# Substitutions in a minibinder against a ketosteroid isomerase-like protein

The target, a ketosteroid isomerase-like protein from Arthrobacter: MDFDTVLAQYHEALDTFARGDARDIKRLYSHGRDIVLANPFGPAVRGWADVEERTDFAVAHFRDGECRSFDSLYRLVSADTAVIHEVEHWKAKVSGRAEASPFILRVTTVFRREDGTWHVALRHADPISSPDDNGPLRGGRA

The starting minibinder, 89 residues long: MRRLSPEERRAAERAAAQRRAMLRLLIRVLGLSEEEVLERFEVKPLYRRPGSGRYMAGYVDRGKFYSVAAPTEEEAEEKLREQLERVRR

A model of the two together, with the target as the first chain:
Amino acid sequence: MDFDTVLAQYHEALDTFARGDARDIKRLYSHGRDIVLANPFGPAVRGWADVEERTDFAVAHFRDGECRSFDSLYRLVSADTAVIHEVEHWKAKVSGRAEASPFILRVTTVFRREDGTWHVALRHADPISSPDDNGPLRGGRA
Amino acid sequence: MRRLSPEERRAAERAAAQRRAMLRLLIRVLGLSEEEVLERFEVKPLYRRPGSGRYMAGYVDRGKFYSVAAPTEEEAEEKLREQLERVRR
């Protein structure tokens, strides 16, 4: 399978996630013991059991949303490993809010090939400050 | 080249039509000729998801894959315009 096809499926799964549905993203994850999720909802977790739990926790906070664009910054694709760095532009009702709010994530995703099929092995997603002025430099410094 | 089954031929025709739709979209967004777009970009099909009806529009530029998701083709065009303004120098 062409890796761009897998990456498109990942983007589609994230757009679906924004509407409170994690089924597609869970299918794309490897279910190994060494996979990692580091999202804005807490400390990084390792292994499918904890990754699934953290994913379920995160998705419960999202309603009526979209992951609207996926802006590529880095791509390295090898035979069995791929590393992607993207900026994700989201808009969703988060944590019971009545209004959808935009937010932006800087995301590194590592994919690996398991038995001929690509799976997500690591997702590290950090929020950044507002993209509408110099705010990212003040708010997003790490 | 191996002869395609009827199902494979129909799928190829759909993908080609979807790729042409995406090409037209990029031409409108960029204000470039078809030749210029095809020289710079690998154009992916403009995909409409069967369940939700939402569009996924993608392309490869300088070895990197970009995409947007939108509820309509018109909004996909708007999001592509915004994205290209952000990512091009």

The site on the target has a helical part, running from Asp4 to Arg19, and a strand part, comprising Glu66 through Arg75 plus Glu86 and His89. The binder pairs its fourth strand with the backbone of target Arg68 and Phe70, while its other strands and third helix supply side chains nearby.

All structures and outcomes here are computed, with none measured in the lab. Each trial modifies the best design so far, called the reference, and is judged against it.

## Trial 1: Arg54→Pro

Arg54, on the binder's third strand, forms salt bridges with target Asp15 and Glu66 and rests against the like-charged Arg19. How does Arg54→Pro compare with the reference?

Prediction: It falls far short. No reliable bound structure emerges. Proline cannot form either salt bridge, and its missing backbone NH may also unsettle the strand.

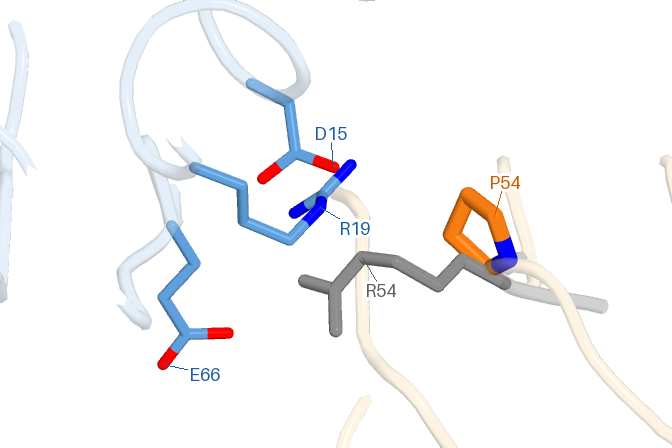
Arg54→Pro laid onto the reference pose, with the old side chain gray, the new one orange, and target Asp15, Arg19 and Glu66 blue. Each close-up shows one of several predicted models, with close polar atoms joined by dashes; the text goes by what most predictions agree on, which may be fewer bonds.

## Trial 2: Arg49→Ser

On the binder's second strand, Arg49 makes salt bridges with target Glu12 and Asp24, hydrogen-bonds to Thr16 and lies near Arg19. Is Arg49→Ser a downgrade?

Prediction: No, an upgrade, and it becomes the reference. Ser49 only grazes target Glu12, but binder Tyr47 now packs against that residue. Binder Tyr66 loses its hydrogen bond to the backbone of target Ser72. Less repulsion from target Arg19, along with the new packing, may outweigh the lost bonds.

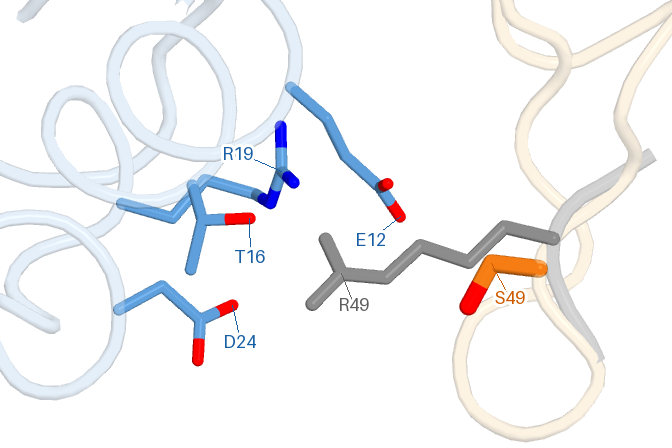
Arg49→Ser with target Glu12, Thr16, Arg19 and Asp24.

## Trial 3: Pro71→Tyr

Pro71 sits in a binder loop and just brushes target Glu66. Does Pro71→Tyr improve predicted binding?

Prediction: No, it is a large regression. The binder cannot be placed with confidence. So slight a contact does not explain the loss, though proline's rigidity may help shape the loop.

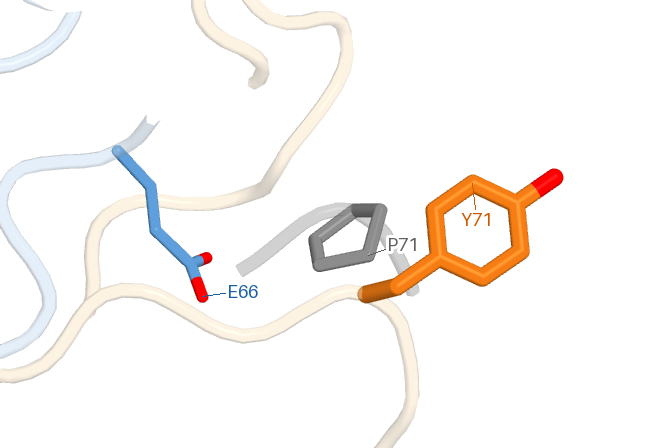
Pro71→Tyr beside target Glu66.

## Trial 4: Phe65→Leu/Ala69→Ser

Both positions lie on the binder's fourth strand. Phe65 packs against target Asp4, Leu7, Ala8 and His11, while Ala69 touches target Asp15 and pairs backbones with Arg68. How does Phe65→Leu/Ala69→Ser measure up?

Prediction: It ranks far below the reference. Leu65 reaches only target Leu7. Binder Ser69 keeps alanine's contacts and adds a hydrogen bond to target Asp15. Poorer coverage of the target helix is a plausible cause, but this trial cannot separate the substitutions.

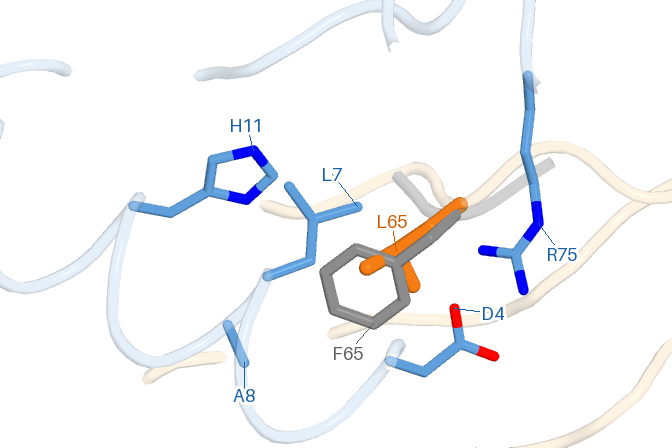
Phe65→Leu with target Asp4, Leu7, Ala8, His11 and Arg75.

## Trial 5: Arg54→Glu

Binder Arg54 bridges target Asp15 and Glu66 while sitting close to Arg19. Should the charge reversal Arg54→Glu be considered a downgrade?

Prediction: Yes, a severe one. The modelled complex is too uncertain to read contacts from. Glutamate might suit target Arg19, but giving up the salt bridges and facing two acids probably costs much more.

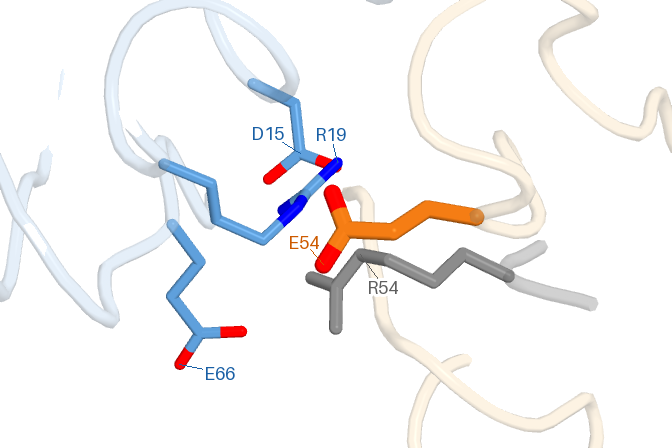
Arg54→Glu overlaid on the reference pose, with target Asp15, Arg19 and Glu66.

## Trial 6: Ala69→Lys

Binder Ala69 lies against target Asp15, its backbone bonded to that of target Arg68. Is Ala69→Lys an improvement?

Prediction: No, a major setback, with no dependable binding arrangement. Although lysine complements aspartate in charge, there may be too little room for a long side chain where the strands pair.

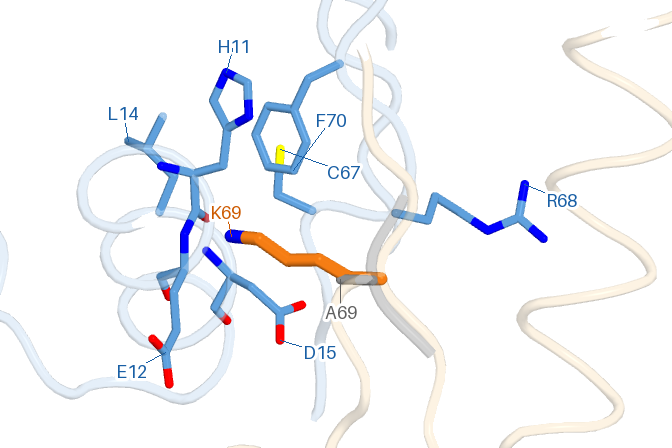
Ala69→Lys on the reference pose, near target His11, Asp15, Cys67, Arg68 and Phe70.

## Trial 7: Met56→Asn

Met56 extends from the binder's third strand to pack against target His11 and Glu12. How does Met56→Asn compare in expected affinity?

Prediction: It trails the reference by a wide margin, and its position on the target is unresolved. Asparagine is shorter and more polar, so it probably cannot reproduce methionine's flexible, nonpolar packing.

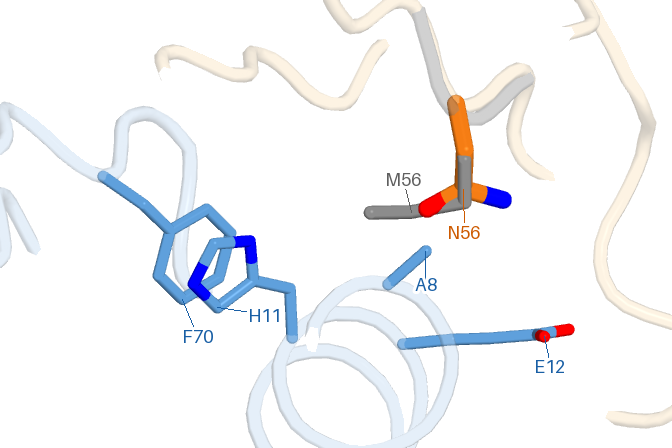
Met56→Asn laid onto the reference pose, with target Ala8, His11, Glu12 and Phe70.

## Trial 8: Ala69→Val

Binder Ala69 offers just a methyl group to target Asp15. Is Ala69→Val a step down?

Prediction: Yes, a long step down. No convincing complex is found. Valine is uncharged but branches next to the backbone, so this result and the lysine one together suggest a limit on size.

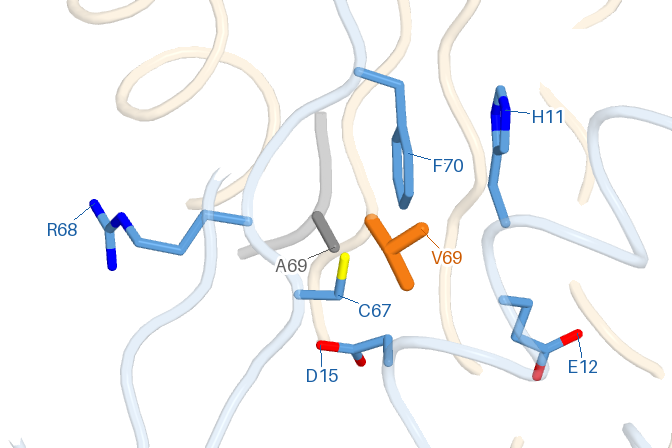
Ala69→Val among target His11, Glu12, Asp15, Cys67, Arg68 and Phe70.

## Trial 9: Phe65→Arg

The ring of binder Phe65 covers target Asp4, Leu7, Ala8 and His11. Does Phe65→Arg improve modelled binding?

Prediction: No, it is far worse, and yields no trustworthy pose. Arginine could in principle pair with target Asp4, but the patch around Leu7 and Ala8 appears to need a broad hydrophobic partner.

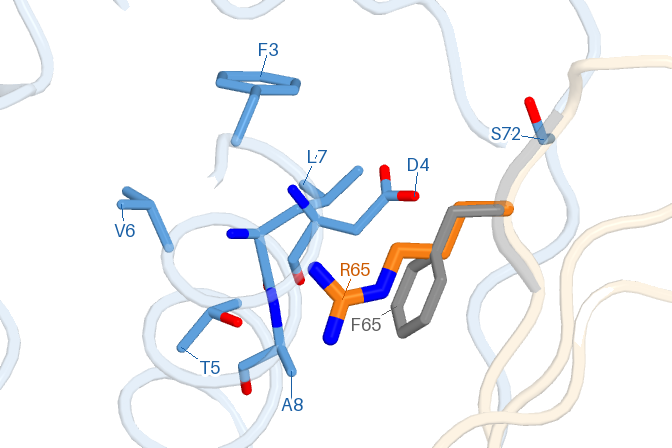
Phe65→Arg overlaid on the reference pose, near target Asp4, Leu7, Ala8 and Ser72.

## Trial 10: Arg54→Leu/Val87→Leu

Binder Arg54 pairs with target Asp15 and Glu66, and Val87, on the binder's third helix, touches target Asp71. Where does Arg54→Leu/Val87→Leu stand against the reference?

Prediction: Far behind it, with no clear placement on the target. Losing the arginine's salt bridges would fit the other results at position 54, though the larger Leu87 could also contribute.

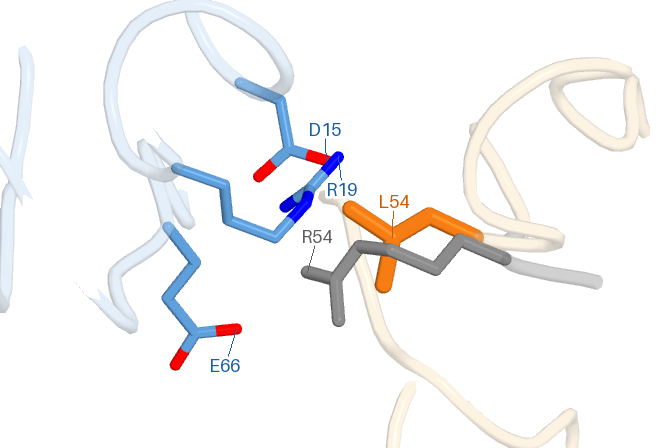
Arg54→Leu on the reference pose, with target Asp15, Arg19 and Glu66.

## Trial 11: Arg86→Lys

From the binder's third helix, Arg86 hydrogen-bonds to target Ser69, forms a salt bridge with Asp71 and leans on His89. Is Arg86→Lys a downgrade?

Prediction: Yes, a large one, leaving the bound structure uncertain. Positive charge alone seems insufficient. Arginine's flat guanidinium group can engage several partners at once, which lysine's amine probably cannot match here.

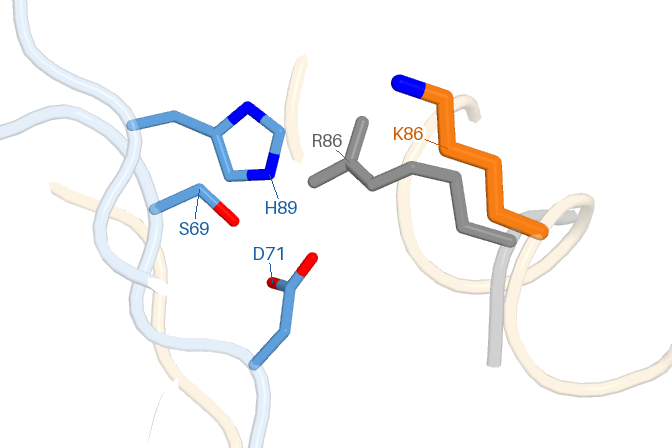
Arg86→Lys laid onto the reference pose, with target Ser69, Asp71 and His89.

## Trial 12: Lys79→Arg

Lys79, on the same binder helix, makes a salt bridge with target Glu66 and packs against the like-charged Arg68. Does Lys79→Arg represent an improvement?

Prediction: Yes, and it joins Ser49 in the reference. Arg79 has the same partners, so the contacts do not explain the gain. Its guanidinium may simply meet target Glu66 with better geometry.

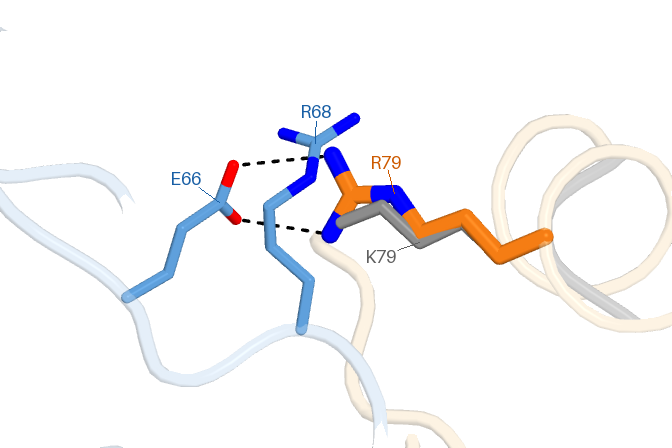
Lys79→Arg with target Glu66 and Arg68.

## Trial 13: Lys64→Phe

Lys64, on the binder's fourth strand, lies along target Ser72 and Leu73. How does Lys64→Phe compare?

Prediction: It matches the reference closely and is not carried forward. Phe64 touches target Ser72, Tyr74 and Arg75 but leaves Leu73, and the backbone of binder Gly63 loses a hydrogen bond to target Arg75. These gains and losses may cancel.

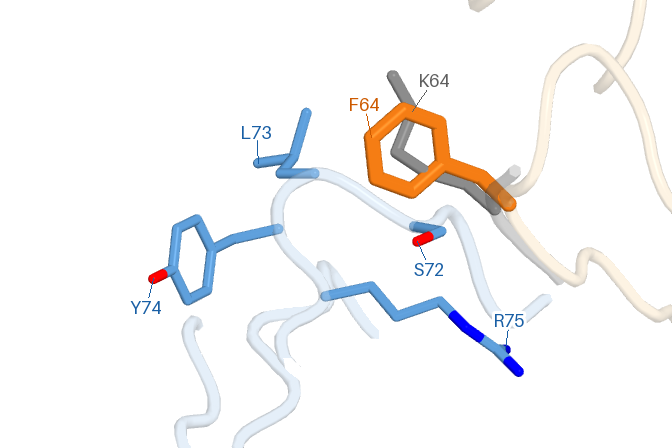
Lys64→Phe with target Ser72, Leu73, Tyr74 and Arg75.

## Trial 14: Arg86→Asn

Binder Arg86 spans target Ser69, Asp71 and His89. Does Arg86→Asn count as a downgrade?

Prediction: Yes, a steep one. Asn86 makes no lasting contact with the target, probably because it is too short. Binder Lys64 also loses touch with target Leu73, and binder Gln83 loses a hydrogen bond to target Ser69.

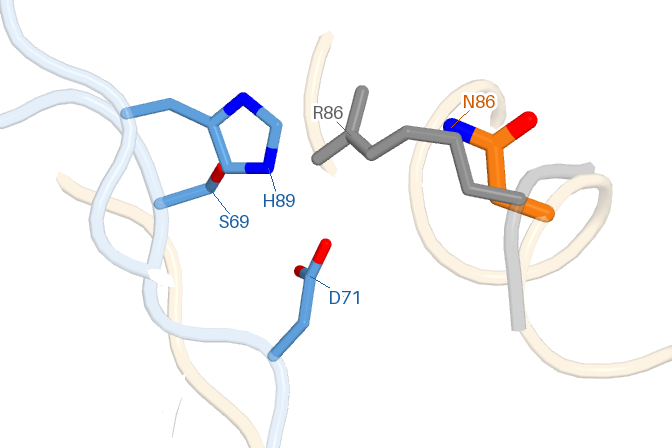
Arg86→Asn with target Ser69, Asp71 and His89.

## Trial 15: Asp61→Trp/Ala69→Ser

Asp61, on the binder's third strand, has no consistent target contact. Binder Ala69 meets target Asp15 and the backbone of Arg68. Does Asp61→Trp/Ala69→Ser improve predicted binding?

Prediction: Yes, and both substitutions enter the reference. Binder Ser69 retains alanine's contacts and adds hydrogen bonds to target Asp15 and the backbone of Cys67. Trp61 finds no regular partner on the target, and binder Lys44 stops packing against target Asp4.

Serine's small hydroxyl is a plausible source of the gain, although neither substitution is tested alone. The result also points toward Leu65 as the likelier problem in trial 4.

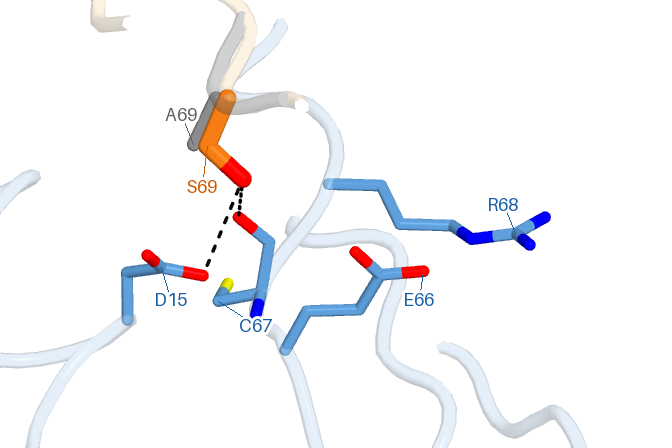
Ala69→Ser with target Asp15, Glu66, Cys67 and Arg68.

## Trial 16: Gln83→Leu

Gln83, on the binder's third helix, hydrogen-bonds to target Ser69, Asp71 and the backbone of Phe70. How does Gln83→Leu fare against the reference?

Prediction: It falls far short. Leu83 merely rests on target Asp71. Binder Lys44 regains its packing against target Asp4, but binder Tyr47, Lys64 and Phe65 lose contact with target Glu12, Tyr74 and Asp4, respectively. Removing the amide likely leaves polar groups unpaired and shifts the wider interface.

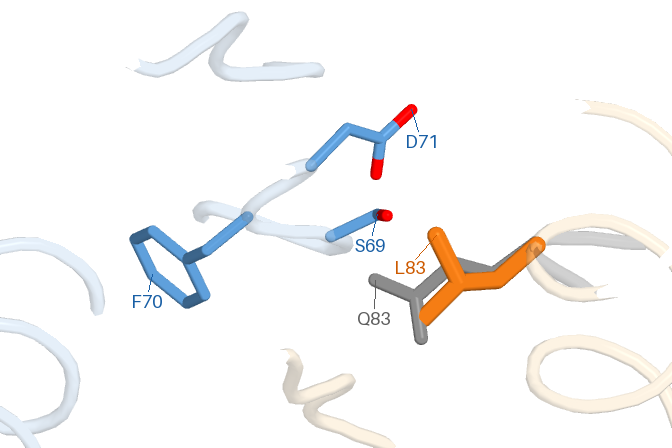
Gln83→Leu with target Ser69, Phe70 and Asp71.

## Trial 17: Arg79→Lys

Binder Arg79 pairs with target Glu66 and lies against Arg68. Is Arg79→Lys a downgrade?

Prediction: Yes, a large one, with no reliable pose. The direction agrees with trial 12 and suggests a preference for guanidinium. The contacts do not explain the size of the drop, since earlier designs dock with lysine here.

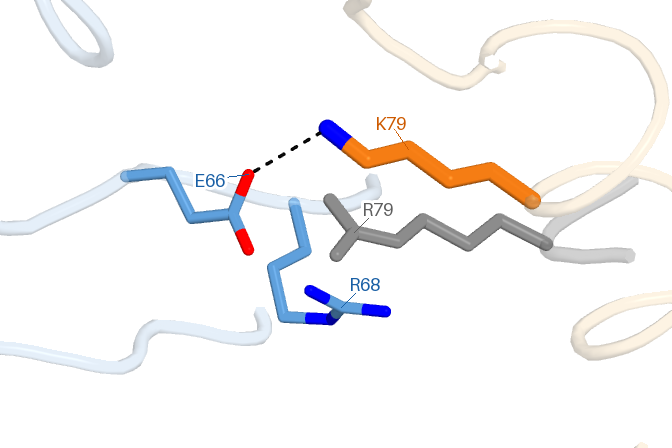
Arg79→Lys with target Glu66 and Arg68.

## The best design

The best design carries Arg49→Ser/Asp61→Trp/Ala69→Ser/Lys79→Arg. It is predicted to bind far better than the start, with a confidently modelled interface.

Its sequence: MRRLSPEERRAAERAAAQRRAMLRLLIRVLGLSEEEVLERFEVKPLYRSPGSGRYMAGYVWRGKFYSVSAPTEEEAEERLREQLERVRR

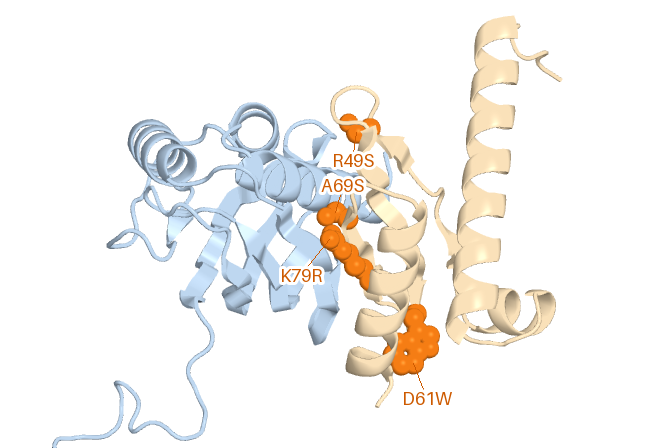
The final complex, with the target pale blue, the binder pale orange, and side chains that differ from the start as orange spheres.

## What this target wants

The predictions favor a binder strand paired with the backbone of target Arg68 and Phe70. On that strand, position 65 does best with a broad hydrophobic ring against the target helix. Position 69 should stay small, with serine offering hydrogen bonds to target Asp15 and Cys67. Nearby, binder Met56 supplies nonpolar packing against target His11 and Glu12.

Around this core, the predictions favor binder arginines facing the target's acids: Arg54 for Asp15 and Glu66, Arg79 for Glu66, and Arg86 for Asp71. Binder Gln83 adds an amide that bonds to the target strand. At binder position 49, near target Arg19, serine is preferred to arginine, while position 64 accepts lysine or phenylalanine.

The predictions argue against adding bulk at binder position 69, removing the positive charge at 54, using lysine for arginine at 79 or 86, and shortening 56 or 86 to asparagine. They also favor leaving Phe65, Pro71 and Gln83 in place.